Engineer: Our target is a nucleotidyltransferase domain-containing protein from Alphaproteobacteria, or possibly one domain of it. The site spans helices and neighboring strands and loops, and the binder is an antibody Fv.

Target sequence: MTISDADLSAMSATLVETIHPERIILFGSLARGTANEDSDIDLLVVVDEGFQERSRWRELLKIRKLLAPFPMPKDILLYSRDEVARWQHSANHIITHALREGRPLYERH

Starting design: VH: QVQLQESGPGLVKPSQTLSLTCSFSGFSEDILTEARGWIRQPSGKGLEWLAHIDGDNDKLYNPSLKSRLTISKDTSKNQVSLKITSVTAADTAVYFCAHLDFLSMAADYWGQGTLVTVSS VL: DIQMTQSTSSLSASVGDRVTITCRASQSVHNMLNWYQQKPGKAVKLLIYYSSNLHSGVPSRFSGSGSGTDYTLTISSLQQEDFATYFCQQTFSDVPTFGQGTKLEIK

Folding the sequences together gives this model.
């Protein structure tokens, strides 16, 4: 199954409307332009607030429910702004890989 | 290499508290992408999710059992524990600890299980 | 809670057979469905996540498919080590629930 740029824009708009993220970054094979019909959608969703007062698991589930109408398999990373800042320079961390190879679908000013 | 090992009492009397411990080893250093939890299976029956706890100390419980369950972790020992209060024969089961992965939202690794029998 | 039904509790097959195990959800779970393999006294193994993704190390003879409420696990050519009980699990709701299992036995 192949995803279009229109699909990516619709997914981004859906998340922005409800989750109000700081950033949404596409990474993996779709961002590299090497995707095939078996490729997953790889998204890094960056939010303002950490997970001291709310569940990361439940917020991930909420995001997956919002994106359920898009049938492609999805790998979704959910981190706060502070967590990204803390880990973005770590060697071989998934955040570092997503930031290095990814392209933004959405960034808040 | 990842390993999960349950430890439990084997036999518990009705009305007592059942305590279980699971040791985890070989898992990644980024605990923000995982949770650790408990699933049980009564004899000849299906699997039932009980609880899990993540790296932010967020605790999620099966609502049907929530008043009797307590999950906790000891980060220094890489251990997760479950307590079930006021046990009855219905709590007799094999208890599994599991590692839950946020990317797959699945229990991607399980222990081999420990049988707990509730009997007089 | 979302109920998961595996209508077949036991299935007999021979080595080399193509086997299909079904799972039905009481409401749409939008491909948020996993498959597990259980053998007595052994750790349960994750086979499939998100309806069709093979977990690392799982042989390619295993495949998953489906959508909405109806999902299947297929073993394309049954091997001796595949005789086990297979469970589906939905993760769409806050309370992840399992099917009751399908036991795959030697004919």
């Amino acid at each position: 199954m192949t995803i279009s740029d229109a699909d990516l824009s619709a997914m981004s708009a859906t998340l922005v409307e409800t989750i109000h993220p700081e950033r949404i970054i596409l990474f993996g094979s779709l961002a590299r332009g090497t995707a095939n019909e078996d490729s997953d959608i790889d998204l890094l969703v960056v939010v303002d607030e950490g997970f001291q007062e709310r569940s990361r698991w439940r917020e991930l589930l909420k995001i997956r429910k919002l994106l359920a109408p898009f049938p492609m398999p999805k790998d979704i990373l959910l981190y706060s702004r502070d967590e990204v800042a803390r880990w973005q320079h770590s060697a071989n961390h998934i955040i570092t890989h997503a930031l290095r190879e990814g392209r933004p679908l959405y960034e808040r000013h | 290499q990842v390993q999960l090992q349950e430890s439990g009492p084997g036999l518990v009397k009705p009305s007592q508290t059942l305590s279980l411990t699971c040791s985890f080893s070989g898992f990644s250093e980024d605990i923000l992408t995982e949770a650790r939890g408990w699933i049980r299976q009564p004899s000849g029956k299906g699997l039932e999710w009980l609880a899990h706890i993540d790296g932010d100390n967020d605790k999620l419980y099966n609502p049907s059992l929530k008043s009797r369950l307590t999950i906790s972790k000891d980060t220094s020992k890489n251990q997760v524990s479950l307590k079930i209060t006021s046990v009855t024969a219905a709590d007799t089961a094999v208890y599994f600890c599991a590692h839950l992965d946020f990317l797959s939202m699945a229990a991607d690794y399980w222990g081999q299980g420990t049988l707990v029998t509730v009997s007089s | 809670d979302i109920q998961m039904t595996q209508s077949t509790s036991s299935l007999s097959a021979s080595v080399g057979d193509r086997v299909t195990i079904t799972c039905r959800a009481s409401q749409s779970v939008h491909n948020m469905l996993n498959w597990y393999q259980q053998k007595p006294g052994k750790a349960v193994k994750l086979l499939i996540y998100y309806s069709s993704n093979l977990h690392s190390g799982v042989p390619s003879r295993f495949s998953g498919s489906g959508s909405g409420t109806d999902y299947t696990l297929t073993i394309s050519s049954l091997q001796q080590e595949d005789f086990a009980t297979y469970f589906c699990q939905q993760t769409f709701s806050d309370v992840p629930t399992f099917g009751q299992g399908t036991k795959l036995e030697i004919k």

Numbering runs sequentially along each chain rather than following an antibody scheme. What does the starting interface look like?

Analyst: The structures are computed rather than measured, so every binding effect is a prediction too. Heavy-chain His52, Leu60, Leu100, Phe102 and Met105 gather around target Trp57. Heavy-chain Asp56 forms a salt bridge with target Arg56, while the light chain meets target Leu61, Arg64, Lys65 and Ala68.

Engineer: What's the predicted effect of light-chain Met32 to Asp on binding?

Analyst: Strongly negative. This CDR-L1 methionine rests against target Leu61 and Arg64, while the aspartate design has no reliable modeled pose. A short, charged side chain may be a poor replacement beside leucine, but its contacts are unknown.

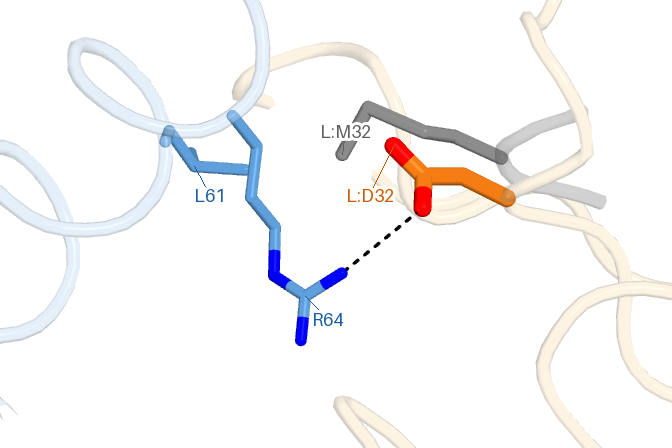
Light-chain Met32 to Asp near target Leu61 and Arg64, with the old side chain gray, the new one orange and target residues blue. Only one of the repeated predictions is pictured each time, with dashes for its possible hydrogen bonds; the text counts only contacts that most of the models share.

Engineer: Does light-chain Asp94 to Gly weaken or strengthen the modeled association?

Analyst: It weakens it greatly. The CDR-L3 aspartate only grazes target Leu61 and Lys65, and the glycine design cannot be placed with confidence. Such light contacts don't explain the loss, though glycine might make the loop too flexible.

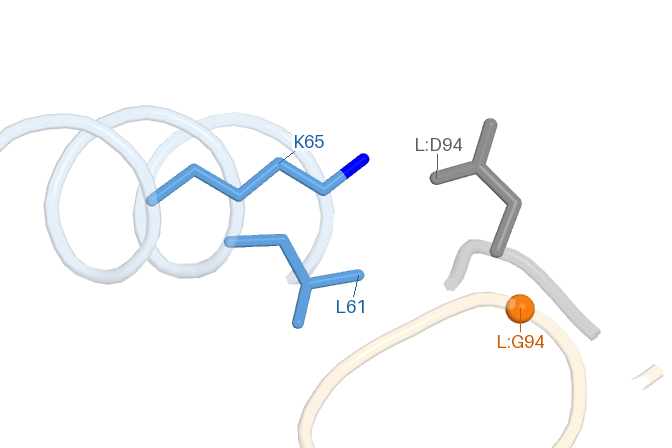
Light-chain Asp94 to Gly, with target Leu61 and Lys65.

Engineer: True or false: the heavy-chain Asp54 to Phe design and the starting design are predicted to bind about equally.

Analyst: False; predicted binding is far worse. In CDR-H2, aspartate just brushes target Arg56. Phenylalanine reaches target Trp57, but heavy-chain His52 and Phe102 lose contact with that ring, and heavy-chain Leu32 loses its backbone hydrogen bond to target Arg56. The added bulk seems to disrupt existing packing. The starting design stays.

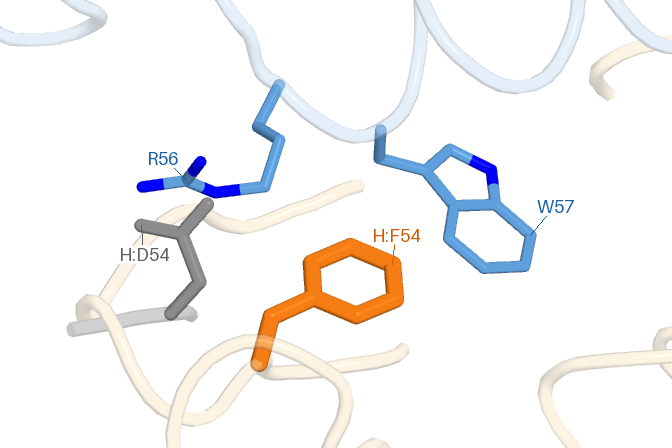
Heavy-chain Asp54 to Phe, with target Arg56 and Trp57.

Engineer: What's the computed effect of light-chain Asn53 to Lys?

Analyst: Positive. The CDR-L2 asparagine hardly reaches target Asp40 and Pro73, both in loops. Lysine forms a salt bridge with the aspartate and lies against the proline, so its length and charge probably both help. Light-chain Asp94 also gains a salt bridge to target Lys65, although a hydrogen bond and a packing contact disappear elsewhere. This becomes the best design so far.

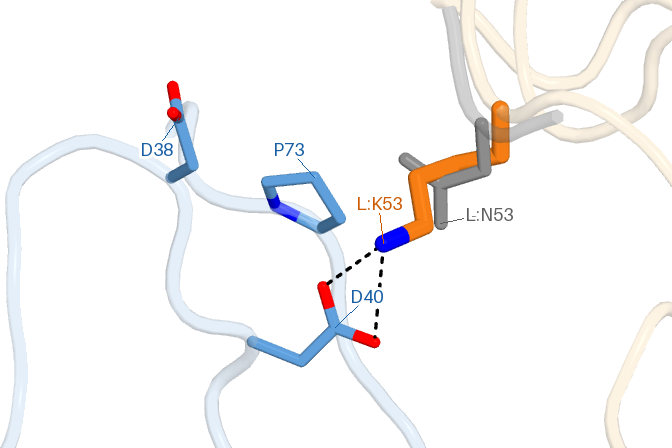
Light-chain Asn53 to Lys, with target Asp38, Asp40 and Pro73.

Engineer: From there, does light-chain Lys53 to Leu weaken or strengthen the predicted association?

Analyst: It weakens it. Leucine still meets target Pro73 but cannot pair with target Asp40, and new heavy-chain contacts with target His93 and Tyr79 don't compensate. That suggests the positive charge matters, and lysine stays.

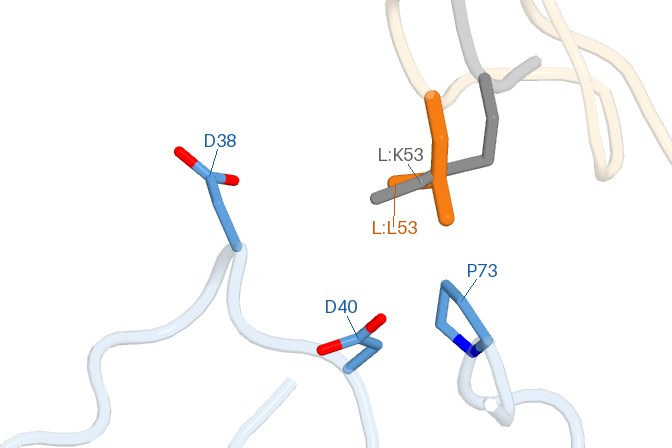
Light-chain Lys53 to Leu, with target Asp38, Asp40 and Pro73.

Engineer: Suppose I claim that heavy-chain Leu60 to Ile leaves predicted binding about equal. True or false?

Analyst: True. At this CDR-H2 position, both isomers sit against target Trp57 and Arg58, so either hydrophobic shape appears to fit. Leucine is kept.

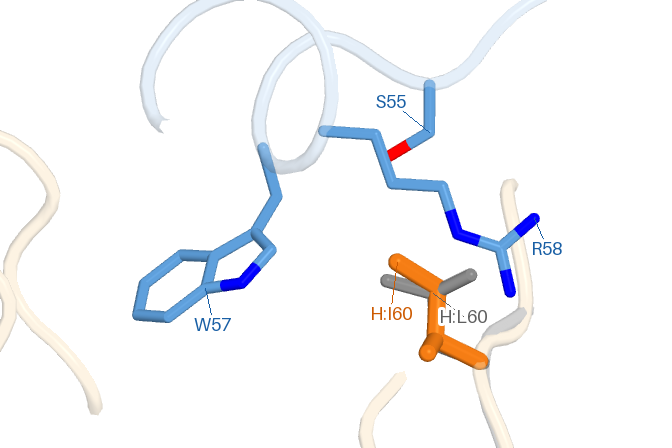
Heavy-chain Leu60 to Ile, with target Ser55, Trp57 and Arg58.

Engineer: What effect on binding is expected from heavy-chain Leu103 to Lys?

Analyst: Neutral. This CDR-H3 residue keeps its backbone hydrogen bond to target Arg64 and its contact with target Leu77. Lysine also touches target Asp75 on the same strand, without a salt bridge. Its hydrocarbon stem may simply stand in for leucine. The swap isn't carried forward.

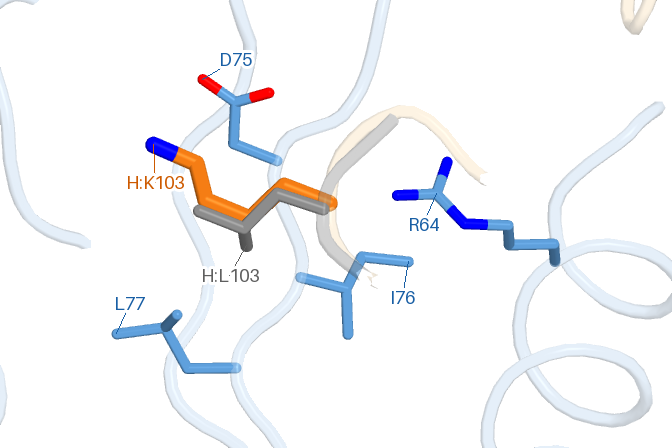
Heavy-chain Leu103 to Lys, with target Arg64, Asp75 and Leu77.

Engineer: Does heavy-chain Leu32 to Glu weaken or strengthen modeled binding?

Analyst: Neither. Both CDR-H1 residues contact target Arg56 and Tyr79 and make a backbone hydrogen bond to the arginine. Glutamate adds a salt bridge to target Arg86 and a hydrogen bond to target Trp87, but brings negative charge near target Glu83, which leucine simply rests against. The gains and repulsion may cancel, and leucine stays.

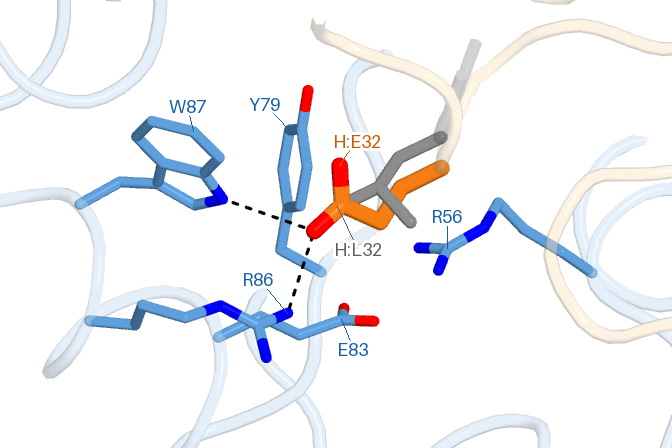
Heavy-chain Leu32 to Glu, with target Arg56, Tyr79, Glu83, Arg86 and Trp87.

Engineer: True or false: light-chain Phe92 to Glu roughly matches the best design so far.

Analyst: False; it is predicted to bind far worse. Glutamate preserves this CDR-L3 position's packing and backbone hydrogen bond with target Lys65, yet forms no salt bridge, and light-chain Asp94 loses its own bridge to that lysine. Despite gains elsewhere, the result suggests that an aromatic face suits the lysine's hydrocarbon stem better than another acid does.

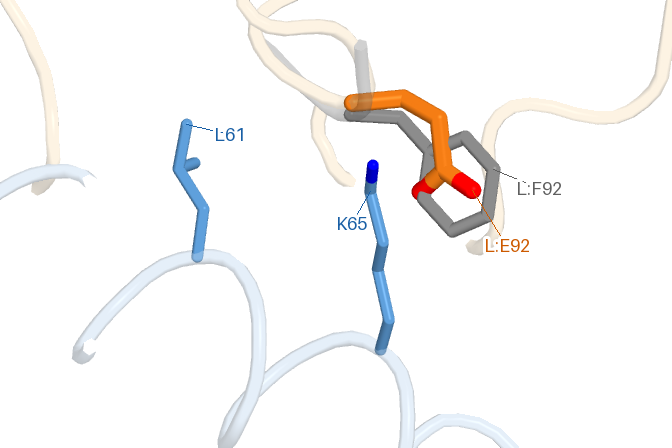
Light-chain Phe92 to Glu, with target Leu61 and Lys65.

Engineer: What's the predicted effect of heavy-chain Asp58 to Glu?

Analyst: Neutral. The CDR-H2 aspartate contacts target Ser55, while the longer glutamate extends along the target loop from Gln52 through Ser55. Negative charge beside target Glu53 may offset the wider contact. The swap is left behind.

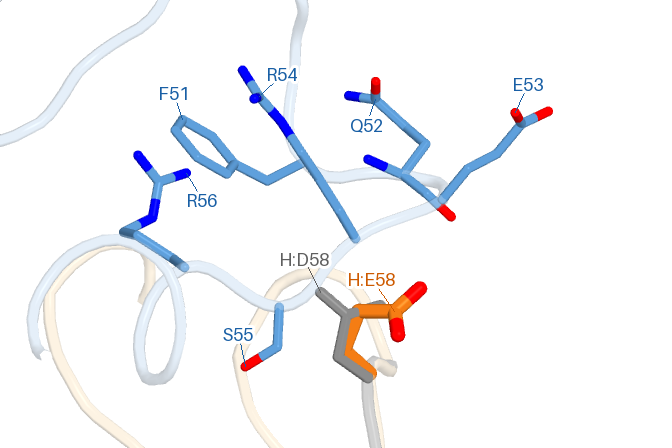
Heavy-chain Asp58 to Glu, with the target stretch from Phe51 to Arg56.

Engineer: Does heavy-chain Leu32 to Ile weaken or strengthen the computed association?

Analyst: It does neither. Isoleucine keeps the backbone hydrogen bond to target Arg56 and the packing against target Arg56, Tyr79 and Glu83. Some contacts shift elsewhere, but the two side chains appear to do the same job, and leucine remains.

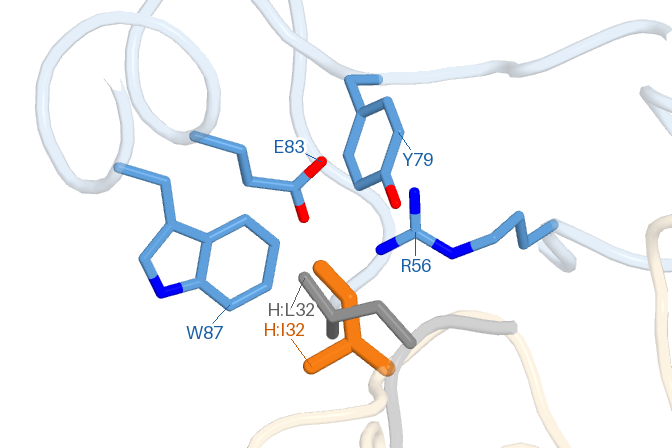
Heavy-chain Leu32 to Ile, with target Arg56, Tyr79 and Glu83.

Engineer: Take the claim that light-chain Phe92 to Gln leaves modeled binding about equal. True or false?

Analyst: False; modeled binding is worse. Glutamine only skims target Leu61 and Lys65, giving up phenylalanine's packing and backbone hydrogen bond with the lysine. The light-chain Asp94 salt bridge goes too. Both polar replacements fare poorly, which points to a preference for a large nonpolar side chain.

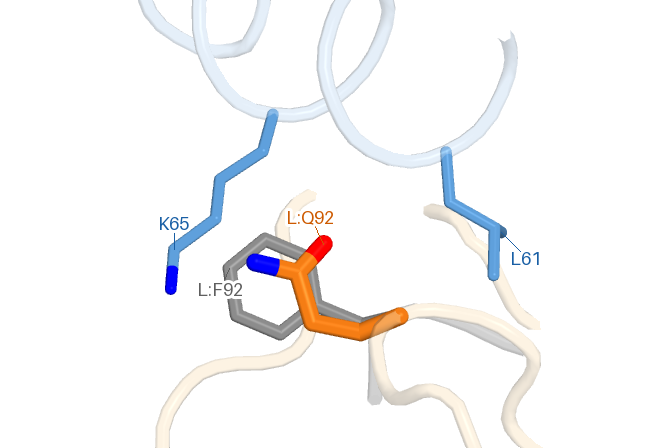
Light-chain Phe92 to Gln, with target Leu61 and Lys65.

Engineer: What's the expected effect of light-chain Lys53 to Arg?

Analyst: Neutral. Arginine reproduces the salt bridge to target Asp40 and the contact with target Pro73, consistent with either long, positive side chain serving here. Lysine is retained.

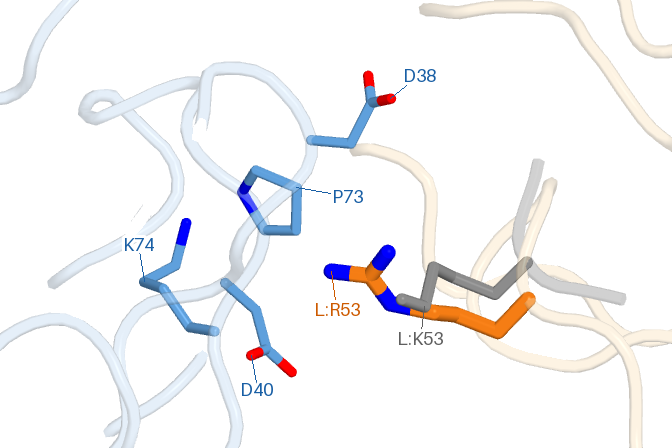
Light-chain Lys53 to Arg, with target Asp40, Pro73 and Lys74.

Engineer: Does heavy-chain Asp58 to Val weaken or strengthen predicted binding?

Analyst: It strengthens it. Valine keeps the contact with target Ser55 and adds target Gln52 and Arg54. Glutamate reaches those too without benefit, so trading negative charge for a compact nonpolar group is the likelier cause. Elsewhere, heavy-chain Thr33 meets target Tyr79 and heavy-chain Met105 meets target Leu60, while light-chain Asp94 loses its salt bridge. The swap joins light-chain Lys53 in the best design so far.

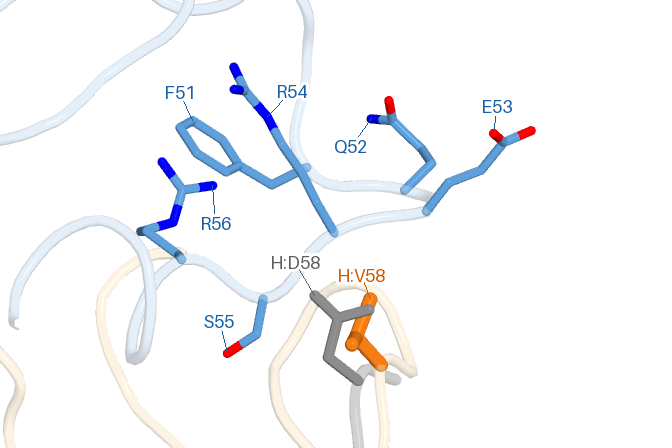
Heavy-chain Asp58 to Val, with the target stretch from Phe51 to Arg56.

Engineer: With that valine in place, heavy-chain Leu103 to Lys leaves predicted binding about equal. True or false?

Analyst: True. Lysine keeps the backbone hydrogen bond to target Arg64 and the contact with target Asp75, and now forms a salt bridge with that aspartate. The cost of shedding water from the charges, or lost packing at target Tyr79 and Trp57, may absorb the gain. Leucine stays.

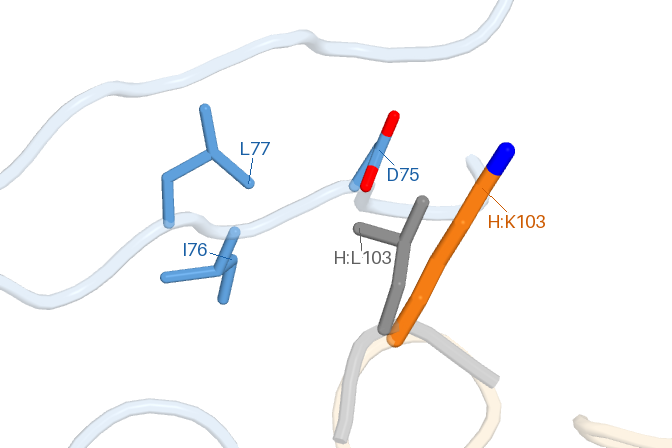
Heavy-chain Leu103 to Lys, with target Asp75, Ile76 and Leu77.

Engineer: What's the modeled effect of heavy-chain Leu100 to Tyr?

Analyst: Neutral. Both CDR-H3 side chains lie against target Trp57, and the larger ring finds no additional partner. There seems to be room for it, but the swap isn't kept.

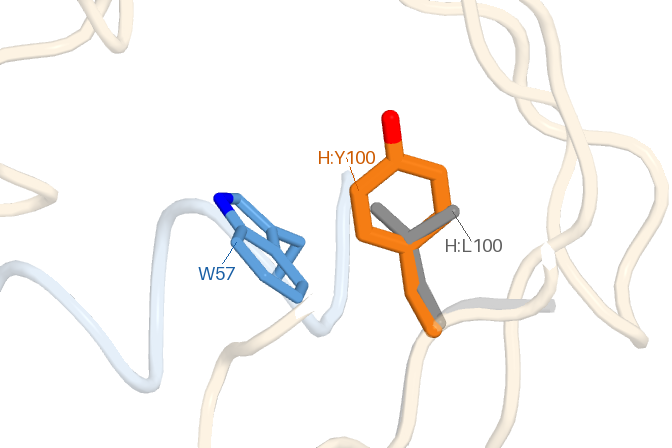
Heavy-chain Leu100 to Tyr, with target Trp57.

Engineer: Does heavy-chain Asp54 to Glu weaken or strengthen the predicted association?

Analyst: Neither. Aspartate scarcely meets target Ser55 and Arg56, whereas glutamate hydrogen-bonds to target Ser55 and the backbone of target Arg56 and Trp57. However, heavy-chain Asp56 loses its salt bridge to target Arg56 and its contact with target Phe51, while escaping the like charge of target Glu83. It looks like an even trade, and aspartate remains.

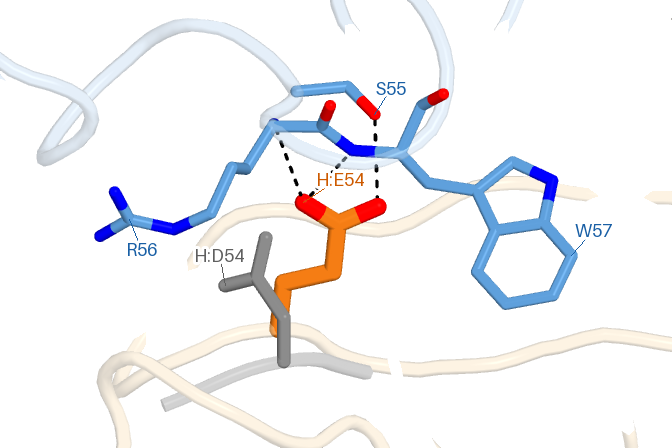
Heavy-chain Asp54 to Glu, with target Ser55, Arg56 and Trp57.

Engineer: Which design is best overall?

Analyst: The one combining light-chain Asn53 to Lys with heavy-chain Asp58 to Val. It is predicted to bind far better than the start, and its interface is modeled with confidence.

Final design: VH: QVQLQESGPGLVKPSQTLSLTCSFSGFSEDILTEARGWIRQPSGKGLEWLAHIDGDNVKLYNPSLKSRLTISKDTSKNQVSLKITSVTAADTAVYFCAHLDFLSMAADYWGQGTLVTVSS VL: DIQMTQSTSSLSASVGDRVTITCRASQSVHNMLNWYQQKPGKAVKLLIYYSSKLHSGVPSRFSGSGSGTDYTLTISSLQQEDFATYFCQQTFSDVPTFGQGTKLEIK

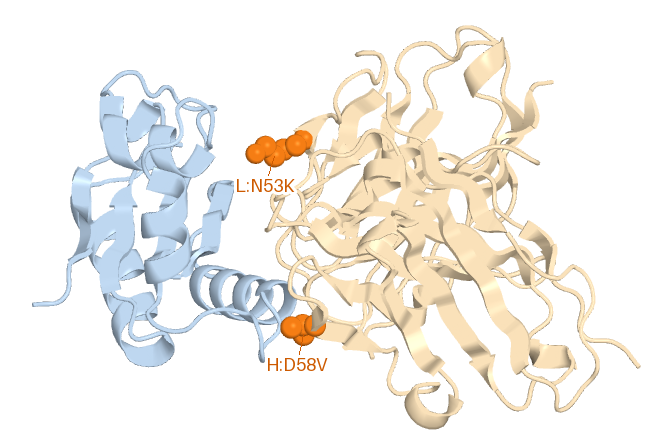
The whole final complex, with the target pale blue, the binder pale orange and the side chains that differ from the start as orange spheres.

Engineer: What does this target want from a binder?

Analyst: The predictions favor a largely hydrophobic cradle for target Trp57, made of heavy-chain His52, Leu60, Leu100, Phe102 and Met105. Around it, heavy-chain Leu32 and Leu103 make backbone hydrogen bonds to target Arg56 and Arg64, respectively, and heavy-chain Asp56 pairs with target Arg56. Heavy-chain positions 32, 60, 100 and 103 tolerate the alternatives tried, without a predicted gain even where a salt bridge appears.

They also favor a long, positive side chain at light-chain 53 facing target Asp40, a compact nonpolar one at heavy-chain 58 against the target's Gln52 to Ser55 loop, and phenylalanine at light-chain 92 against target Lys65. They argue against aspartate at light-chain 32, glycine at light-chain 94, glutamate or glutamine at light-chain 92, and a bulky ring at heavy-chain 54.